# Nanobody substitutions against a Bacteroidota GNAT family N-acetyltransferase

The target is a GNAT family N-acetyltransferase from Bacteroidota.

Target sequence: MAEVKFQHDGEEPAAFNLFDEDKKIGEMIVEILGGDLKVYHTEVDEDQEGKGYAKLLLDAMSNYARSNQLKVIPLCTYVATQFKRHPDEYQDIWNKEVKPEF

Starting nanobody, numbered sequentially along the chain: QVKLQESGGGLVQPGESLTLSCAVSVRISEPYVLGWYRQAPGKQREMVASILRGGYTDYLDSVKGRFTVSRDNTKNTVKLQMNSLKPEDTAIYYCNALAEDDGRIRYYWGQGTQVTVSS

This is the structural model for those sequences.
């Protein structure tokens, strides 16, 4: 059963880490500054792709942002695409002031 | 391995200016974030200024309007222009990057450069 844990200890970048039991199989690298949550990178291990695991990372991050009254700056392709495809779902947390360069 | 080397620190009077530079060992466009942190004695390290890969900048509220972060692609450096310096700006200033190396995304830190603003 896959589980997402948010980890930020100050030495490593803050991340939502996806585990299948005790094996890390994905990550979403973030930075929280002021009222913003910047998402820099989303990755799921190659042998785990196509199983909806990236959505678990997106959901965990989105729930965290809502719970902490943060606005999300999507600086990675996955999250930016999901926000554009589903604006009704994410407009409450989407900071559109900073546009990604892709 | 990303390596960062600061220069430009020193002792100045209140109201004076300093420019910090940070030499970056990878192409300046590769890190997700480049920026500057500072740490005064007995205090936690705090973000002063950052510049995202796309060029957007963030600043600590107390330095907005006085400090400017920029990239110099020709010299492959990130700079911090510090104007109207105050005694409260006294700290060790660290260049910082969030970057990928060997498939891992990590923070990288310089050695630090001392900025002292006399009271």
């Amino acid at each position: 059963m896959a589980e997402v844990k948010f980890q930020h200890d100050g030495e490593e970048p803050a991340a939502f880490n996806l585990f299948d039991e005790d094996k890390k199989i994905g990550e979403m690298i973030v930075e929280i500054l002021g009222g913003d949550l910047k998402v820099y990178h989303t990755e799921v291990d190659e042998d785990q792709e196509g199983k909806g695991y990236a959505k678990l990372l997106l959901d965990a991050m989105s729930n965290y942002a809502r719970s902490n009254q943060l606005k999300v700056i999507p600086l990675c392709t996955y999250v930016a695409t999901q926000f554009k495809r589903h604006p009704d779902e994410y407009q409450d947390i989407w900071n559109k002031e900073v546009k990604p360069e892709f | 391995q990303v390596k960062l080397q600061e220069s430009g620190g020193g002792l100045v009077q209140p109201g004076e200016s300093l420019t910090l530079s940070c030499a970056v060992s990878v192409r300046i466009s590769e890190p997700y974030v480049l920026g500057w942190y500072r740490q005064a004695p007995g205090k936690q390290r705090e973000m002063v200024a950052s510049i995202l890969r796309g060029g957007y900048t963030d600043y600590l509220d107390s330095v907005k309007g006085r400090f400017t972060v920029s990239r110099d692609n020709t010299k492959n450096t990130v700079k911090l222009q510090m104007n109207s310096l105050k005694p409260e700006d006294t700290a060790i200033y660290y260049c910082n990057a969030l970057a990928e190396d060997d498939g891992r995304i990590r923070y990288y830190w310089g050695q630090g450069t001392q900025v002292t603003v006399s009271s």

All structures and binding effects here are inferred by computation, not measured.

## 1. D58Y

In the starting design, our first reference, Asp58 in the nanobody's CDR2 forms a salt bridge with target Lys38. Changing it to tyrosine is predicted to weaken binding greatly. The ring packs against target Lys38 and Ile73, but this apparently cannot make up for the lost charge pair.

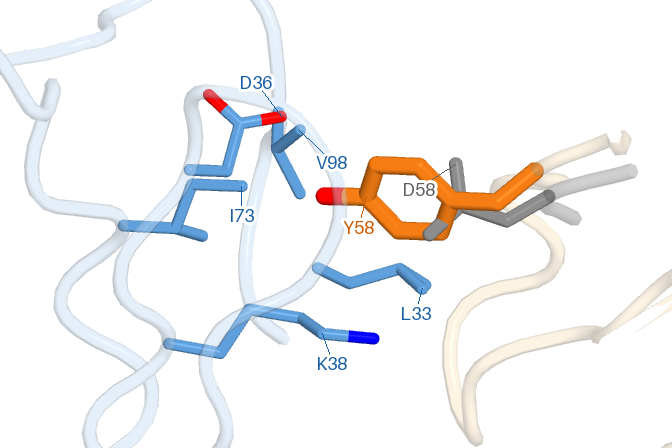
D58Y near target Lys38 and Ile73, with the old side chain gray, the new one orange and target residues blue. These views use one predicted model apiece and draw its polar contacts as dashes; only those that persist from model to model count as bonds in the text.

## 2. Y56F and Y107I

Tyr56 in CDR2 rests on target Val98, while Tyr107 in CDR3 lies against target Glu12 and Pro13. The double mutant is predicted to bind much more weakly, and no reliable pose emerges. One site loses a hydroxyl and the other an aromatic ring, so either could be responsible.

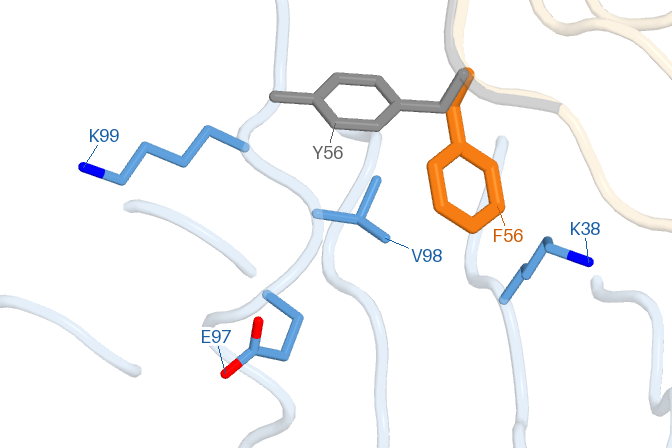
Y56F laid onto the reference pose, near target Lys38, Glu97 and Val98.

## 3. D101G

Asp101 in CDR3 has no consistent contact with the target. Glycine here is predicted to strengthen binding, and the mutant becomes the reference.

Gly101 makes no steady contact either, but other nanobody residues adjust. Met47 now packs on target Glu31, Leu52 reaches target Val98, and Tyr56 hydrogen-bonds to target Asp36, while Ile105 leaves target Ile29. Glycine may let the loop settle differently, or removing a negative charge may suit this acidic surface.

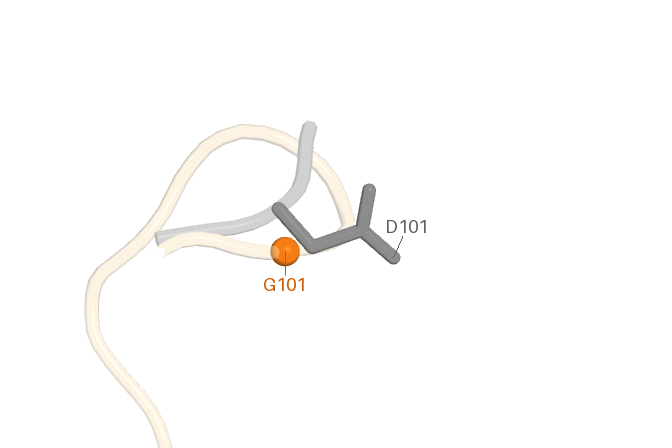
D101G, with no target residue close enough to be drawn.

## 4. D58T

Besides its salt bridge to target Lys38, Asp58 now packs on target Leu33 and Asp36, close to the latter's like charge. Threonine is predicted to weaken binding sharply.

Thr58 keeps the Leu33 contact and hydrogen-bonds to Lys38, but nanobody Tyr32, Leu52 and Tyr56 lose contacts with target Tyr40, Val98 and Asn95, respectively. The salt bridge seems to be worth more than relief from the nearby repulsion.

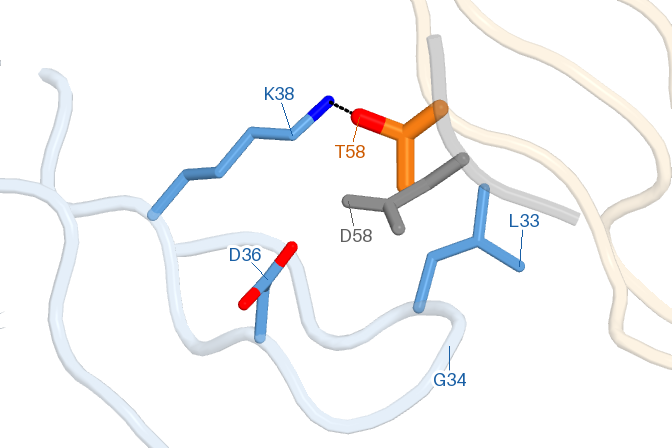
D58T beside target Leu33, Asp36 and Lys38.

## 5. G54T and A99M

Gly54 in CDR2 only grazes target Glu101, and Ala99 in CDR3 has no stable target contact. Together, the substitutions are predicted to strengthen binding, so both enter the reference.

Thr54 packs against Glu101, and neighboring nanobody Arg53 gains packing and a salt bridge with the same glutamate. Met99 remains without a steady partner. The new contacts offer a plausible explanation, though neither substitution is tested alone.

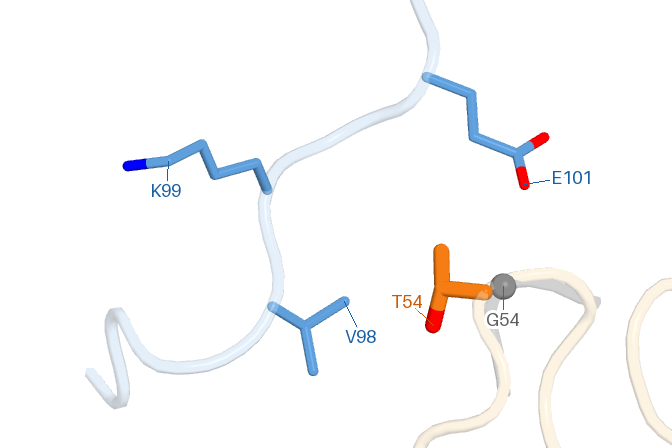
G54T near target Val98, Lys99 and Glu101.

## 6. Y107D

This mutant puts aspartate in place of the CDR3 tyrosine that lies on target Glu12 and Pro13. A large loss of binding is predicted, with no dependable pose. The likely trouble is that a broad packing surface gives way to a negative charge beside the target's glutamates.

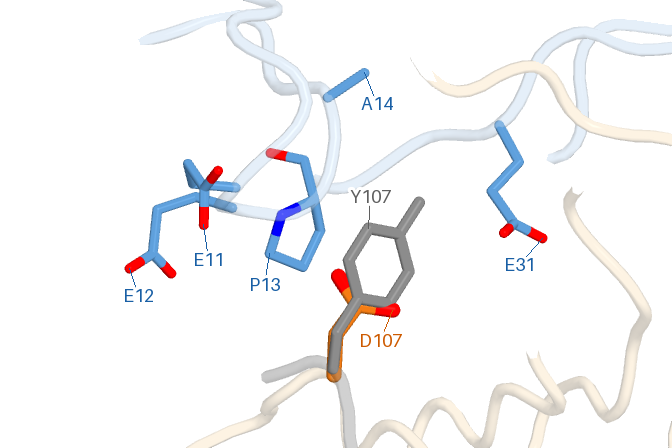
Y107D laid onto the reference pose, near target Glu11, Glu12, Pro13 and Glu31.

## 7. D58E and R104D

Both original residues form salt bridges: Asp58 with target Lys38, and Arg104 in CDR3 with target Glu12. The pair is predicted to weaken binding severely, and the complex cannot be modelled with confidence. Glu58 keeps the charge but is longer, while Asp104 could turn an attraction into a repulsion. Their effects cannot be separated.

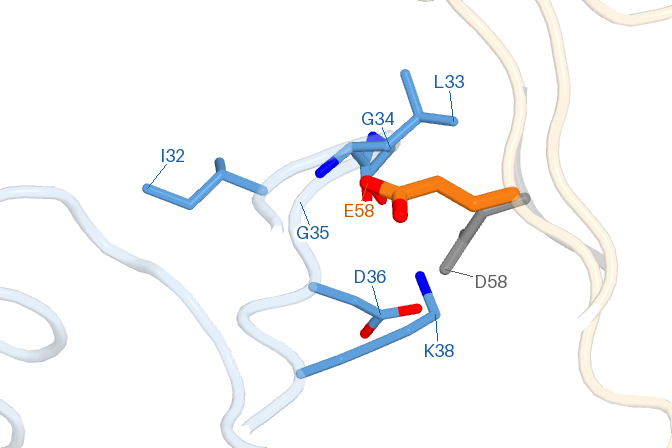
D58E laid onto the reference pose, near target Leu33, Asp36 and Lys38.

## 8. R106F

Arg106 in CDR3 makes only glancing contact with target Pro13. Phenylalanine is predicted to weaken binding. The ring does no more than brush Pro13, and nanobody Arg104 loses its salt bridge to target Glu12. Arg106 may help indirectly, through loop shape or positive charge.

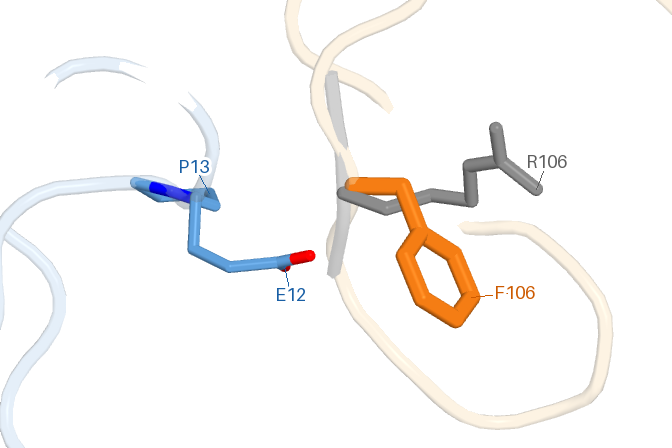
R106F near target Glu12 and Pro13.

## 9. L52F and Y56S

Leu52 in CDR2 nestles among target Lys38, Tyr40, Leu75 and Val98. Tyr56 hydrogen-bonds to target Asp36 and Asn95 and packs on target Lys38, Ile73, Glu97 and Val98. Predicted binding is far weaker after the two substitutions, and the pose is uncertain. Phenylalanine may crowd a snug site, while serine is probably too short to reach the tyrosine's partners.

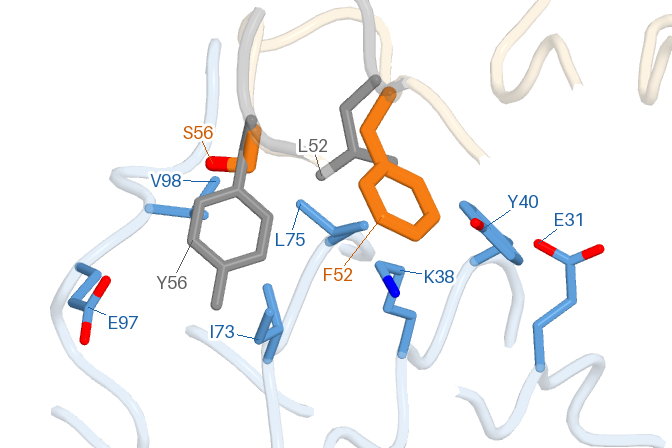
L52F and Y56S laid onto the reference pose, near target Lys38, Tyr40, Ile73, Leu75 and Val98.

## 10. D58M and R106V

Asp58 pairs with target Lys38, and Arg106 skims target Pro13. Making both hydrophobic is predicted to weaken binding drastically, leaving no trustworthy pose. Methionine cannot form the salt bridge, which fits the earlier results at position 58, but Val106 may contribute too.

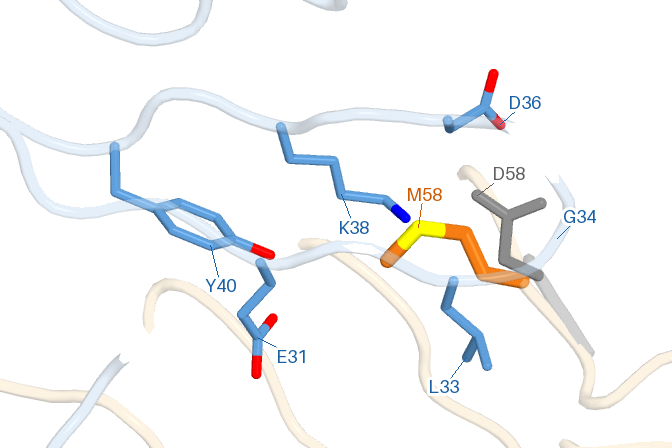
D58M laid onto the reference pose, near target Leu33, Asp36 and Lys38.

## 11. L98I

Leu98 in CDR3 packs against target Pro13 and Tyr40. Its isomer, isoleucine, is predicted to weaken binding greatly.

Ile98 touches the same partners, but the pose shifts. Nanobody Tyr32 moves from target Tyr40 to His41, Met47 loses target Glu31 and Leu33, and Tyr56 picks up target Leu75 and Pro100. Branching closer to the backbone probably changes how the whole nanobody sits.

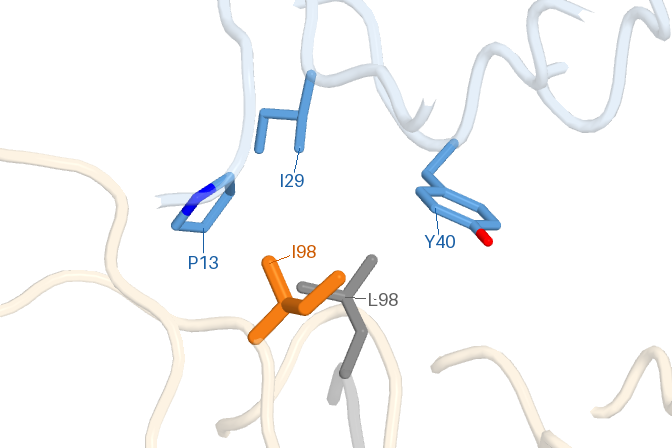
L98I near target Pro13, Ile29 and Tyr40.

## 12. T54S

Thr54 rests against target Glu101, and serine removes its methyl group. Predicted binding is essentially unchanged, and the reference keeps threonine. Ser54 only brushes target Val98 and Glu101, suggesting that the methyl's packing matters little.

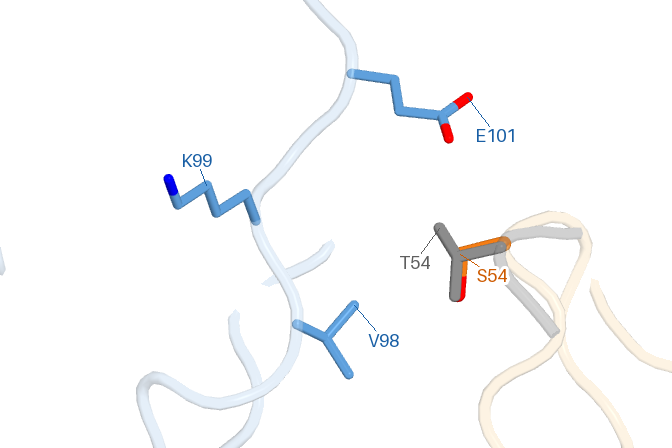
T54S near target Val98, Lys99 and Glu101.

## 13. Y32R and Y107N

Tyr32 in CDR1 packs on target Tyr40, and Tyr107 on target Glu12 and Pro13. The mutant is predicted to bind about as well as the reference, which stays as it is.

Arg32 hydrogen-bonds to the Tyr40 backbone, while Asn107 bonds to the backbone of target Glu11 and still touches Pro13. Nanobody framework residues Gln44 and Arg45 reach target Asp9 and Gly10, respectively. These gains may offset two losses: Tyr56's hydrogen bond to target Asn95 and Arg104's salt bridge to target Glu12.

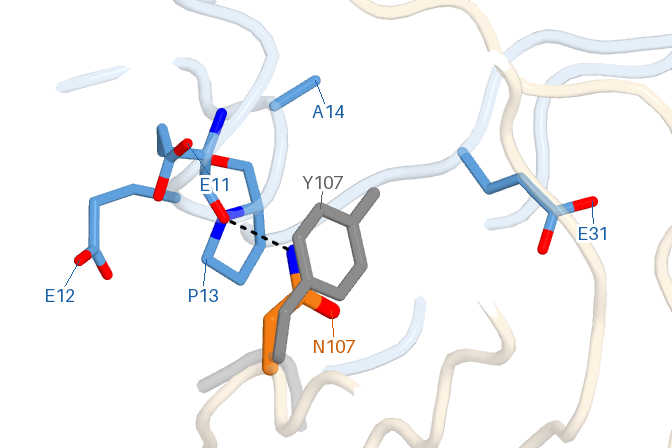
Y107N near target Glu11, Glu12 and Pro13.

## 14. Y32I and Y56L

Tyr32 lies on target Tyr40, while Tyr56 both packs and hydrogen-bonds across the target patch around Asp36, Ile73, Asn95 and Val98. These aliphatic replacements are predicted to weaken binding substantially.

Ile32 still meets Tyr40, but Leu56 keeps only Val98. Nanobody Leu52 and Asp58 also lose some packing, although Ile105 regains target Ile29. The contacts point toward position 56 without clearing position 32.

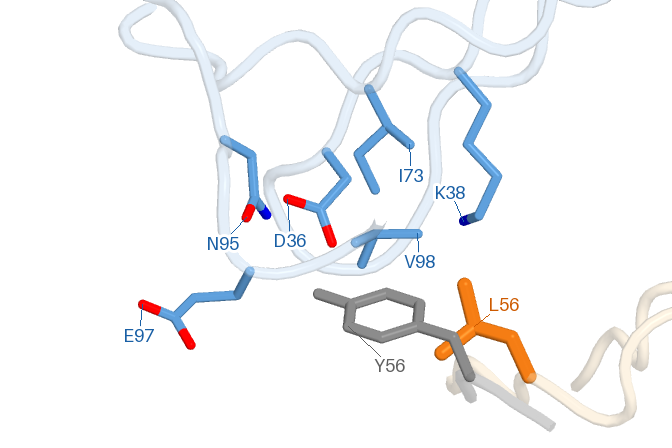
Y56L near target Asp36, Ile73, Asn95 and Val98.

## 15. V33A

Val33 in CDR1 also packs on target Tyr40. Trimming it to alanine is predicted to strengthen binding, and this becomes the reference.

Ala33 retains the contact. Nanobody Ser50 gains a hydrogen bond to target Lys38 and Tyr107 packs on target Glu31, while Tyr56 stops packing on Lys38 and Asp58 on target Asp36. The smaller side chain may let its neighbors seat more comfortably.

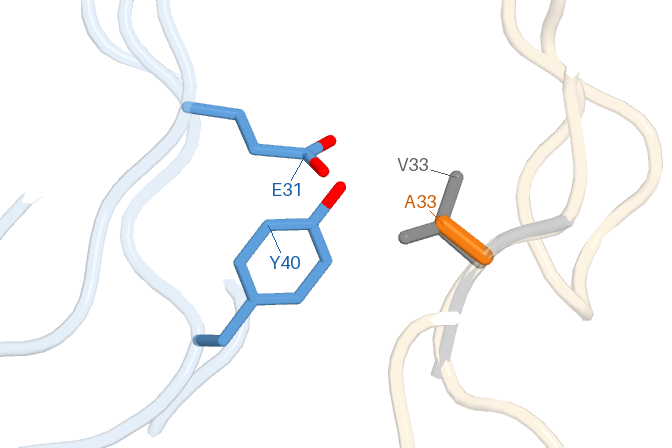
V33A beside target Glu31 and Tyr40.

## 16. A33Y and Y107I

Ala33 touches target Tyr40. Tyr107 packs on target Glu12, Pro13 and Glu31, and hydrogen-bonds to Glu31. Much weaker binding is predicted for this mutant, which has no convincing pose. Tyrosine may be too bulky at position 33, and isoleucine cannot supply that hydrogen bond, so either could explain it.

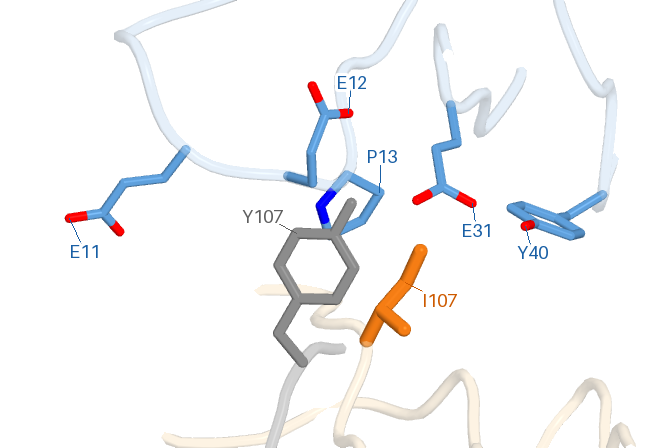
Y107I laid onto the reference pose, near target Glu12, Pro13 and Glu31.

## 17. Y56L and D58P

Tyr56 hydrogen-bonds to target Asp36 and packs on it along with target Ile73, Glu97 and Val98. Asp58 contacts target Leu33 and pairs with target Lys38. Replacing both is predicted to weaken binding by a wide margin.

Leu56 retains Ile73 and Val98, but Pro58 hardly reaches its partners. Nanobody Arg53 and Thr54 stop packing on target Glu101, though Tyr37 gains a hydrogen bond to target Glu31. CDR2 seems to loosen its grip without these polar anchors.

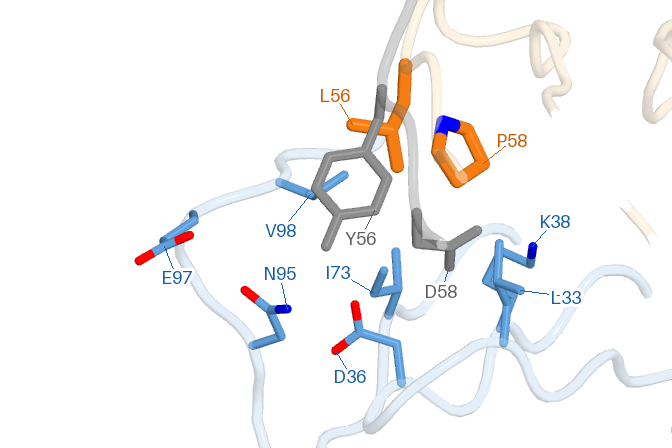
Y56L and D58P near target Leu33, Asp36, Lys38, Ile73 and Val98.

## 18. Y56R and Y59A

Tyr56 spans target Asp36, Ile73, Glu97 and Val98, while Tyr59 in CDR2 just skirts target Leu33 and Gly34. The combination is predicted to weaken binding greatly.

Arg56 forms salt bridges with Asp36 and Glu97 and keeps the hydrophobic contacts, Ala59 remains peripheral, and nanobody Ser50 loses its bond to target Lys38. The contacts do not readily explain so large a drop.

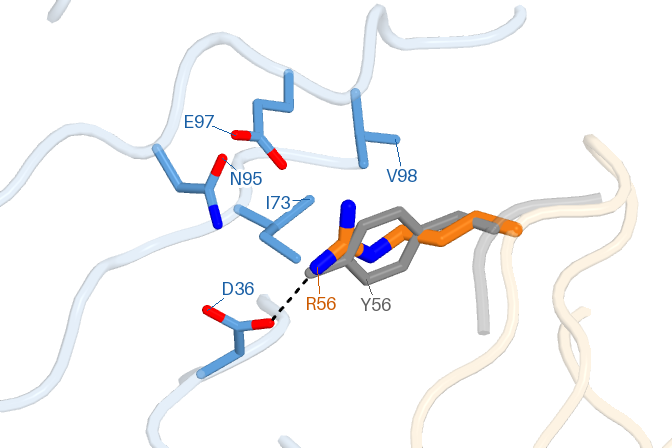
Y56R near target Asp36, Ile73, Glu97 and Val98.

## What the predictions favor

The best design is mutant 15, carrying V33A, G54T, A99M and D101G. Its modelled interface is confident, and it is predicted to bind much more strongly than the starting nanobody.

Final sequence: QVKLQESGGGLVQPGESLTLSCAVSVRISEPYALGWYRQAPGKQREMVASILRTGYTDYLDSVKGRFTVSRDNTKNTVKLQMNSLKPEDTAIYYCNALMEGDGRIRYYWGQGTQVTVSS

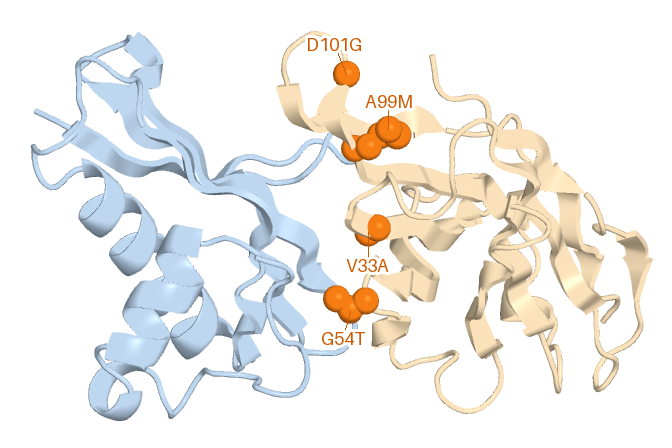
The final complex, with the target pale blue, the nanobody pale orange and the substituted side chains as orange spheres.

In CDR2, the predictions favor a short acidic side chain, Asp58, opposite target Lys38, supported by Ser50. They also favor Leu52 beside target Tyr40 and Leu75, and Tyr56 to combine packing on target Ile73 and Val98 with a hydrogen bond to Asp36. Those two nanobody positions are only ever changed alongside another, so the evidence is less direct.

Around target Tyr40, shape appears decisive: a small residue at nanobody position 33 and leucine at 98. Tyr107 suits target Pro13 and Glu31, although neutral, polar asparagine is tolerated together with Y32R.

The target's glutamates favor positive partners, with nanobody Arg45, Arg53 and Arg104 meeting Glu11, Glu101 and Glu12, respectively. Nanobody position 54 accepts threonine or serine, and glycine is preferred to aspartate at 101.

The predictions argue against removing the charge at position 58, putting an acid at 107, using isoleucine at 98, or trading Arg106 for phenylalanine.